Student: The target is a bacterial YCII-related domain-containing protein: MKVIKKTFILLFDPGPNWDEKKEVEEQDYWDKHAKFIDKLFTKGKVVITGPIIHYDRIVIIYDAKDESEIRITFKDDPFIKNGILYLESVMEWNIRLDQRDK

The starting binder is a nanobody, numbered sequentially along its chain: QVQLQESGGGLVQPGGSLRLSCAASGRTIRNSATSWFRQAPGKEREFVAVASGRSGFAFYADSVQGRFTVSRDDAKNTVYLQMNSLKPEDTAVYYCAIGDRGADGKYEWYWGQGTQVTVSA

Co-folded model of the target and the binder:
């Protein structure tokens, strides 16, 4: 039986402990957060991620079975647990074209 | 300009429960992110919980996970923090906060006045 994966757009906004004078890589807990994300990237769960330029929002394109998996996974994100970011939106999208997939 | 007023604090024994309220005025909190923080004497402000405004996702600090629950009543323009299984280390002034994005895309948090919670035998 094939496992059907879905692709989601995750939108993270600054939490109340976010320091607006710092870039994301300069925030408290960055090293632990980066390791958390790197593991998910190596597993193929995090597909594309980065901050939006000139807009306080971080985007993750994420492969998961469902929204429940995402909520469970990101409870362990050091940025989430410490109020640096919060997950504002989870949106499944229907990818029609993907030039980056090799 | 949003005005936030917390209430519901008090003295409670360990293992007890309290429900904090945060009434907002001056603007609707519909679709705004809401958060709770606490500060014990001589300590830095500590993140407790945040709930997204649109999706309703809630996230908690490890120290309160499983014991505290955030909720909201948009019709009353009020945010709640249900605190169960309280411990002496939960003693603090509790603050609510509302997050908002300006037209320039920048994100800001606005804070309430605080309410005292004391957990003591």

Where do they meet?

Tutor: The binder's CDR2 lies against the target's strand from Tyr86 to Val90 and neighbouring helices. CDR3 reaches target residues Asp13 to Pro16 and the loop around Asp56, with framework residues alongside. All structures and binding effects here are computed estimates, still needing experimental confirmation.

Student: After Ser35Gly + Ser52Leu + Arg101Gly + Asp104Glu, does the binder bind more or less avidly?

Tutor: Far less avidly, the prediction suggests, with no reliable pose. Binder Ser52 originally sits against target Tyr86 and Glu88, where leucine may be too bulky, and glycine cannot keep Arg101's salt bridge to target Asp13. With four mutations together, the blame cannot be assigned.

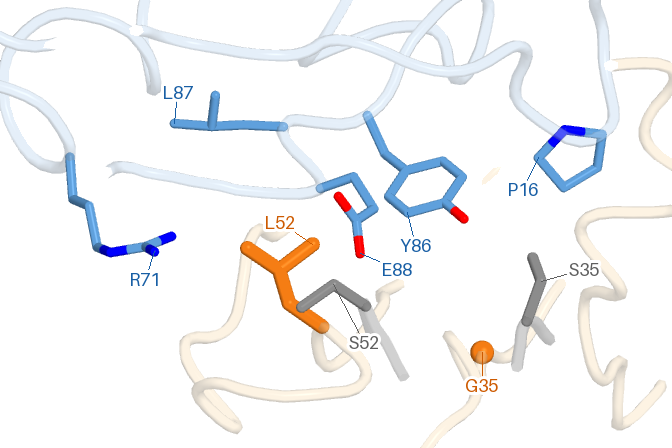
Ser52Leu and Ser35Gly near target Pro16, Tyr86 and Glu88, with old side chains gray, new ones orange and target residues blue. These views use one predicted model apiece and draw its polar contacts as dashes; some don't hold up in repeat predictions, and the text doesn't count them.

Student: Would Val50Trp + Trp109Asn be a step backward?

Tutor: Yes, predicted binding worsens greatly, and the pose is again uncertain. Both original residues touch target Tyr86, and Trp109 also hydrogen-bonds to the backbone of target Pro14 and Gly15. Enlarging one and shrinking the other plausibly spoils that fit.

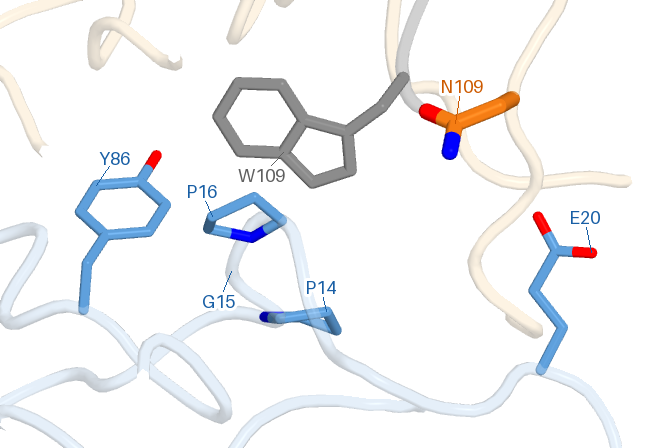
Trp109Asn beside target Pro14, Gly15, Pro16 and Tyr86.

Student: What does Phe57Ile do to affinity?

Tutor: Predicted affinity increases, making this the current lead. In CDR2, isoleucine gives up phenylalanine's contacts with target Glu67 and Arg71, keeps Leu87 and Val90, and adds Ser89. Binder Phe59 gains target Phe74, although CDR3 loses backbone bonds to target Asp56. A compact, branched side chain may fit the strand better.

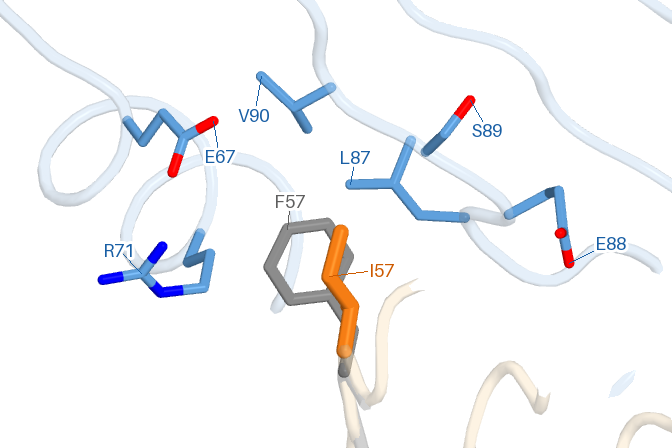
Phe57Ile among target Glu67, Arg71, Leu87, Ser89 and Val90.

Student: Would swapping the current lead for the Ser55Ala variant improve it?

Tutor: No, it's a lateral change in the prediction, so the lead stays. Binder residues 55 and 52 lose hydrogen bonds to target Glu88's backbone, while binder Gly53 gains a bond to Glu88. The hydroxyl at 55 seems dispensable.

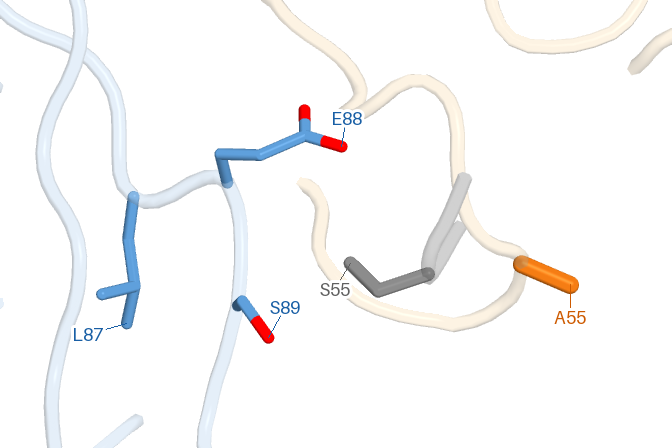
Ser55Ala beside target Leu87, Glu88 and Ser89.

Student: Does Ser52Thr + Arg54Leu + Ser55Asn + Tyr107Gly make a better or a worse binder?

Tutor: A much worse one, as modelled. Thr52 still touches target Tyr86 and Glu88 but loses the hydrogen bond, and Leu54 and Asn55 make no lasting contact. In CDR3, glycine gives up Tyr107's contacts with target Asp13, Pro14 and Tyr86. Either loop could be responsible.

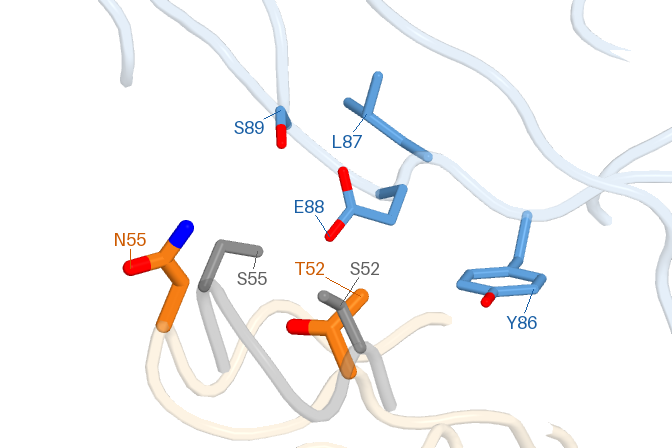
Ser52Thr and Ser55Asn along target Tyr86 to Ser89.

Student: Give me a call on Ser35Pro + Arg101Lys: keep, cut, or indifferent?

Tutor: Cut; predicted binding falls sharply, with no dependable pose. Lysine keeps the charge but may not reproduce Arg101's bonds to target Asp13 and Tyr55. Alternatively, proline could distort the binder's strand where Ser35 touches target Pro16.

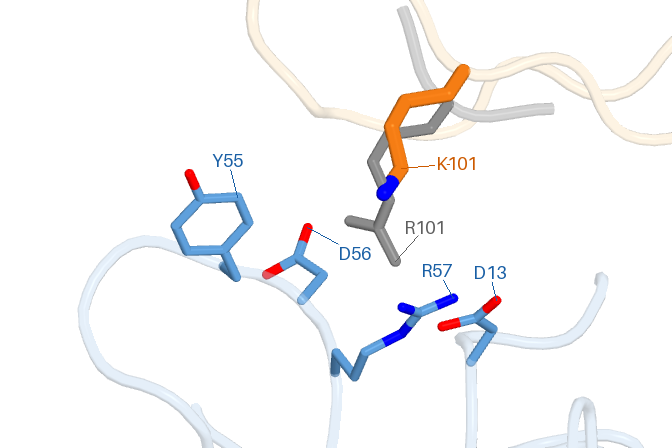
Arg101Lys near target Asp13, Tyr55, Asp56 and Arg57.

Student: Is binding more or less avid after Trp109Tyr?

Tutor: Less avid, the prediction says. Tyrosine still covers target Gly15 and Pro16 and bonds to Pro14's backbone, but loses the Gly15 hydrogen bond and the Tyr86 contact. Tryptophan's larger ring system seems necessary to span that patch.

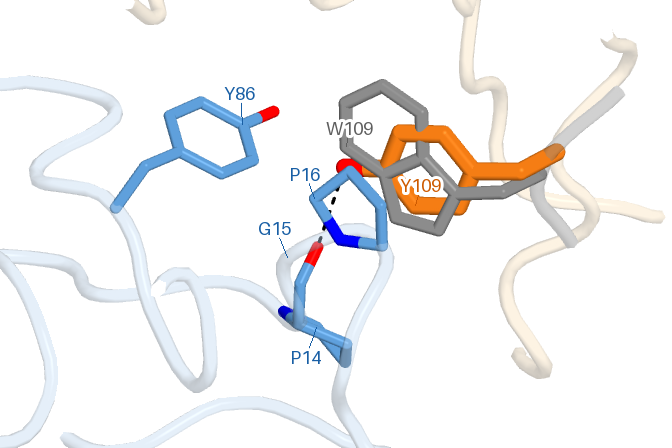
Trp109Tyr against target Pro14, Gly15, Pro16 and Tyr86.

Student: Would Ala33Ser + Ser52Asp + Gly53Ala + Arg101Ile set the binder back?

Tutor: Yes, a long way in predicted binding, and no convincing pose emerges. Aspartate would bring negative charge beside target Glu88, isoleucine cannot form a salt bridge with target Asp13, and serine adds polarity where Ala33 meets target Tyr86. Any of these could contribute.

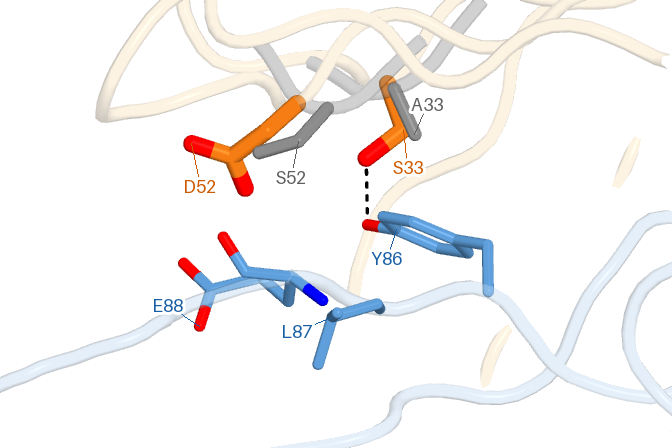
Ser52Asp and Ala33Ser near target Tyr86, Leu87 and Glu88.

Student: Evaluate the effect of Phe59Arg + Trp109Tyr on affinity.

Tutor: Computed affinity decreases greatly, and the pose becomes unreliable. Trp109Tyr alone costs less, so arginine probably adds damage. Binder Phe59 nestles among target Phe74, Ile80 and Leu87, flanked by Arg71 and Lys75: a greasy patch with a positive rim, unwelcoming to another positive charge.

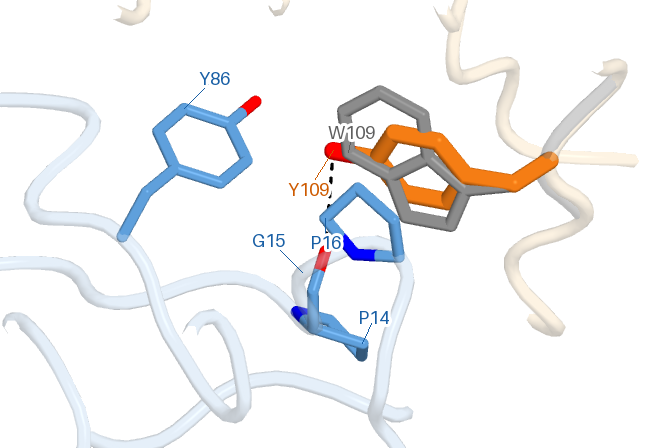
Trp109Tyr with target Pro14, Gly15, Pro16 and Tyr86.

Student: Would the Ser55His + Phe59Tyr variant improve on the current lead?

Tutor: No, it is predicted to be about level, and the lead stays. Tyr59 keeps the ring's contacts and adds a hydrogen bond to target Arg71's backbone, while His55 trades target Glu88 for Ser89. Binder Ser52 and Arg101 each lose a hydrogen bond, perhaps offsetting the gains.

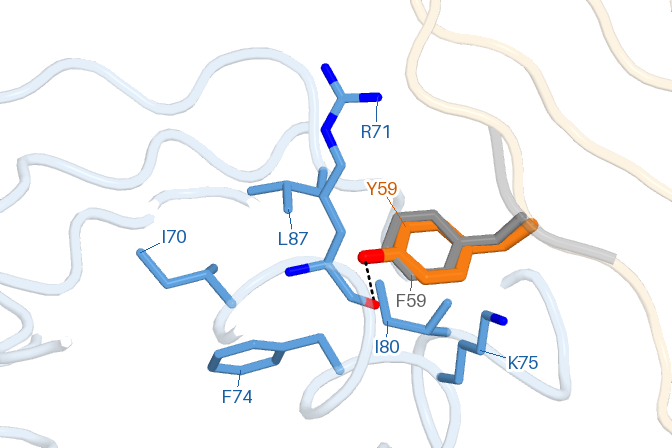
Phe59Tyr among target Arg71, Phe74, Lys75, Ile80 and Leu87.

Student: Is the binder better or worse with Ser35Gly + Arg54Pro + Ile57Leu + Phe59Met?

Tutor: Far worse, by prediction. Gly35 loses target Pro16, Pro54 only grazes Glu88, Leu57 loses Val90, and Met59 loses Arg71. Binder Asp62 also ends up near target Asp76, a like charge. Several small losses may add up, and proline could reshape CDR2.

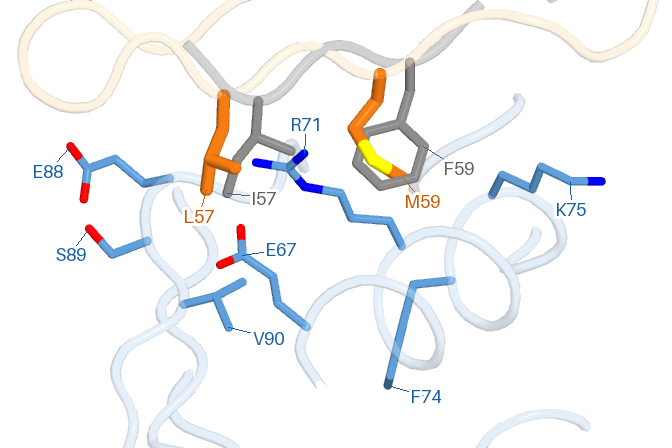
Phe59Met and Ile57Leu near target Arg71, Phe74, Ser89 and Val90.

Student: Keep, cut, or indifferent on Ser52Asp + Ser55Ala?

Tutor: Cut; modelled binding worsens greatly. Ser55Ala alone is neutral, which points to Asp52. Both positions lose target Glu88, and binder Ile57 comes away from target Leu87, Ser89 and Val90. Repulsion between Asp52 and Glu88 may push CDR2 off the strand.

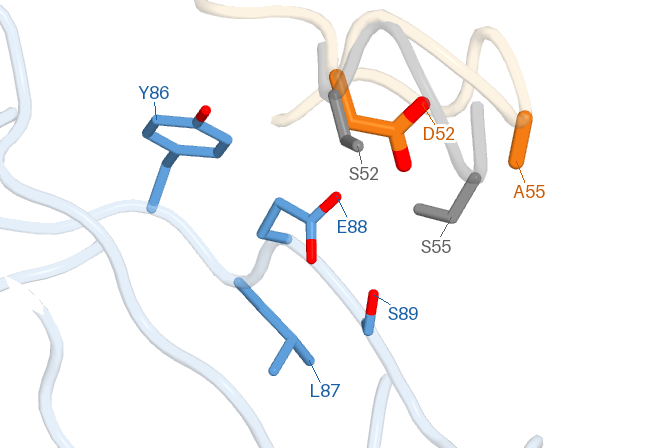
Ser52Asp and Ser55Ala along target Tyr86 to Ser89.

Student: After Arg54Thr + Ser55Gln, does it bind more or less avidly?

Tutor: More avidly, in the prediction, and this becomes the current lead. Arg54 simply rests against target Glu88, whereas Thr54 hydrogen-bonds to it through both backbone and side chain. Gln55 trades serine's Glu88 bond for contact with target Ser89 and a bond to Val90's backbone. CDR3 also regains its backbone bonds to target Asp56. Neutral polar groups seem to suit this strand, though the two mutations share the credit.

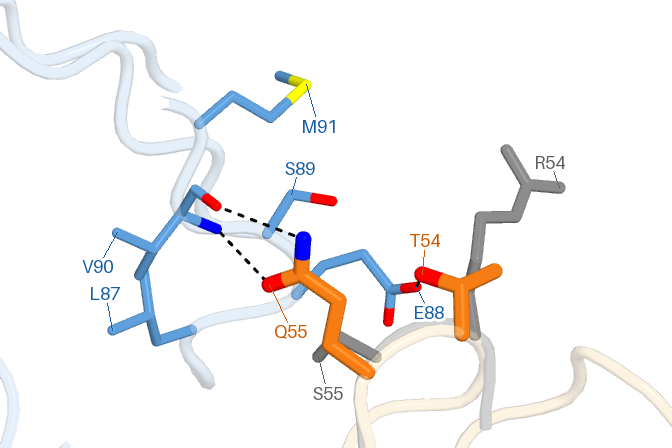
Ser55Gln and Arg54Thr beside target Glu88, Ser89 and Val90.

Student: Would Ser32Leu + Thr34Gly + Phe59Tyr + Tyr107Val be a step backward?

Tutor: No, a predicted step forward, and all four carry into the new lead. Tyr59 again bonds to target Arg71's backbone. Val107 sheds tyrosine's contacts with target Asp13 and Tyr86 but keeps Pro14 and the backbone bond to Asp56. Binder positions 32 and 34 make no steady contact before or after. Since Phe59Tyr brings no net gain when paired with Ser55His, the contacts don't settle what helps here.

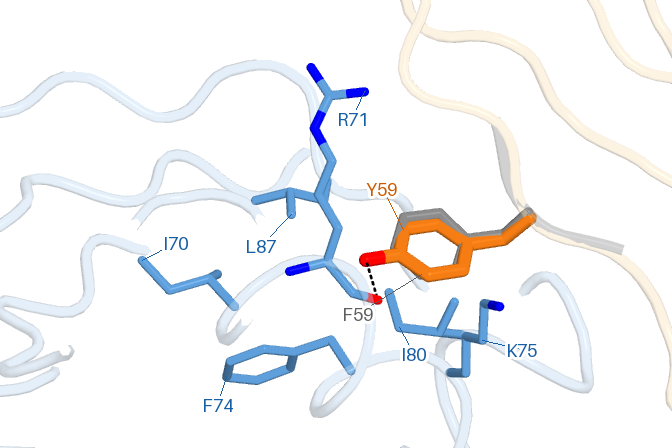
Phe59Tyr with target Arg71, Phe74, Lys75, Ile80 and Leu87.

Student: How does Gln55Arg + Ile57Met affect affinity?

Tutor: Predicted affinity decreases. Arg55 leaves target Ser89 and Val90 for a bond to Arg71. Met57 adds contact with Val90, but binder Tyr59 loses Arg71 and Ser52 loses its Glu88 bond. The longer side chains may disturb their neighbours.

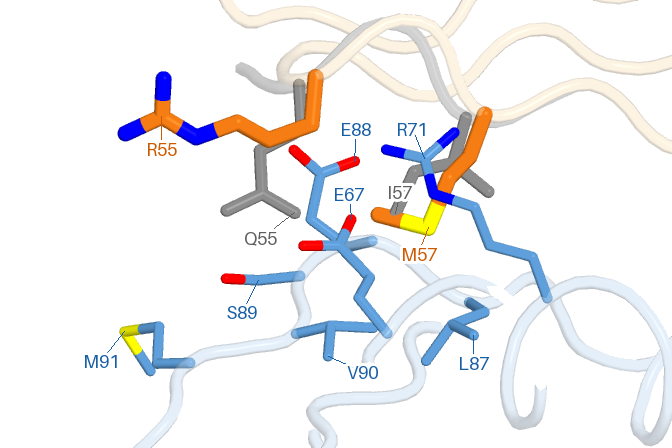
Ile57Met and Gln55Arg near target Arg71, Leu87, Ser89 and Val90.

Student: Would swapping the current lead for Ser52Thr + Ile57Ser be an improvement?

Tutor: No, a predicted setback. Thr52 again lacks the bond to target Glu88's backbone. Ser57 hydrogen-bonds to target Arg71 but gives up Leu87 and Ser89, and binder Tyr59 loses Phe74. Several new polar contacts apparently fail to repay those losses.

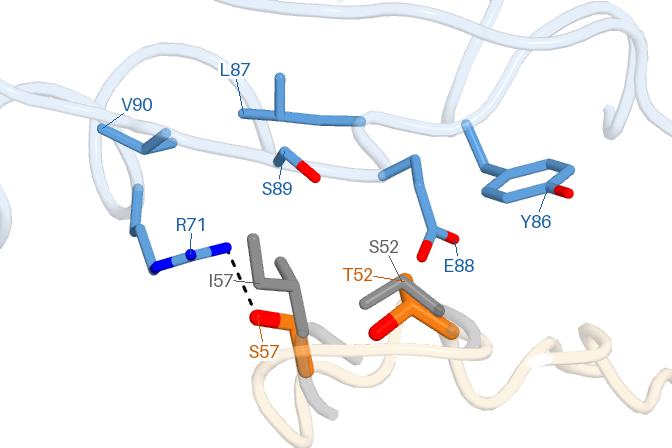
Ser52Thr and Ile57Ser near target Arg71, Leu87, Glu88 and Ser89.

Student: Which design comes out best overall?

Tutor: The one with Ser32Leu + Thr34Gly + Arg54Thr + Ser55Gln + Phe57Ile + Phe59Tyr + Tyr107Val. It is predicted to bind far better than the start, with a confidently modelled interface: QVQLQESGGGLVQPGGSLRLSCAASGRTIRNLAGSWFRQAPGKEREFVAVASGTQGIAYYADSVQGRFTVSRDDAKNTVYLQMNSLKPEDTAVYYCAIGDRGADGKVEWYWGQGTQVTVSA

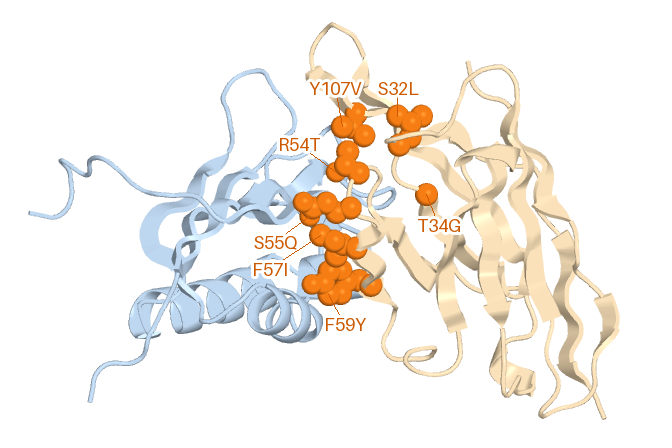
The whole final complex, target pale blue and binder pale orange, with side chains that differ from the start as orange spheres.

Student: So what does this target want from a binder?

Tutor: The predictions favor a CDR2 that hydrogen-bonds along target Glu88 to Val90, with small, neutral Ser52 and the polar pair Thr54 and Gln55. They favor compact, hydrophobic Ile57 against target Leu87, and an aromatic ring at binder position 59 by target Phe74 and Ile80. In CDR3, they favor Trp109 spanning target Pro14 to Pro16 and Tyr86, while position 107 tolerates valine. Binder Arg101, paired with target Asp13, looks worth keeping, although it is never changed alone.

They disfavor negative charge at binder position 52, positive charge at 59 and a smaller side chain at 109. Less certainly, they warn against added bulk at 52 and against trading the hydrophobic contact at 57 for hydrogen bonds.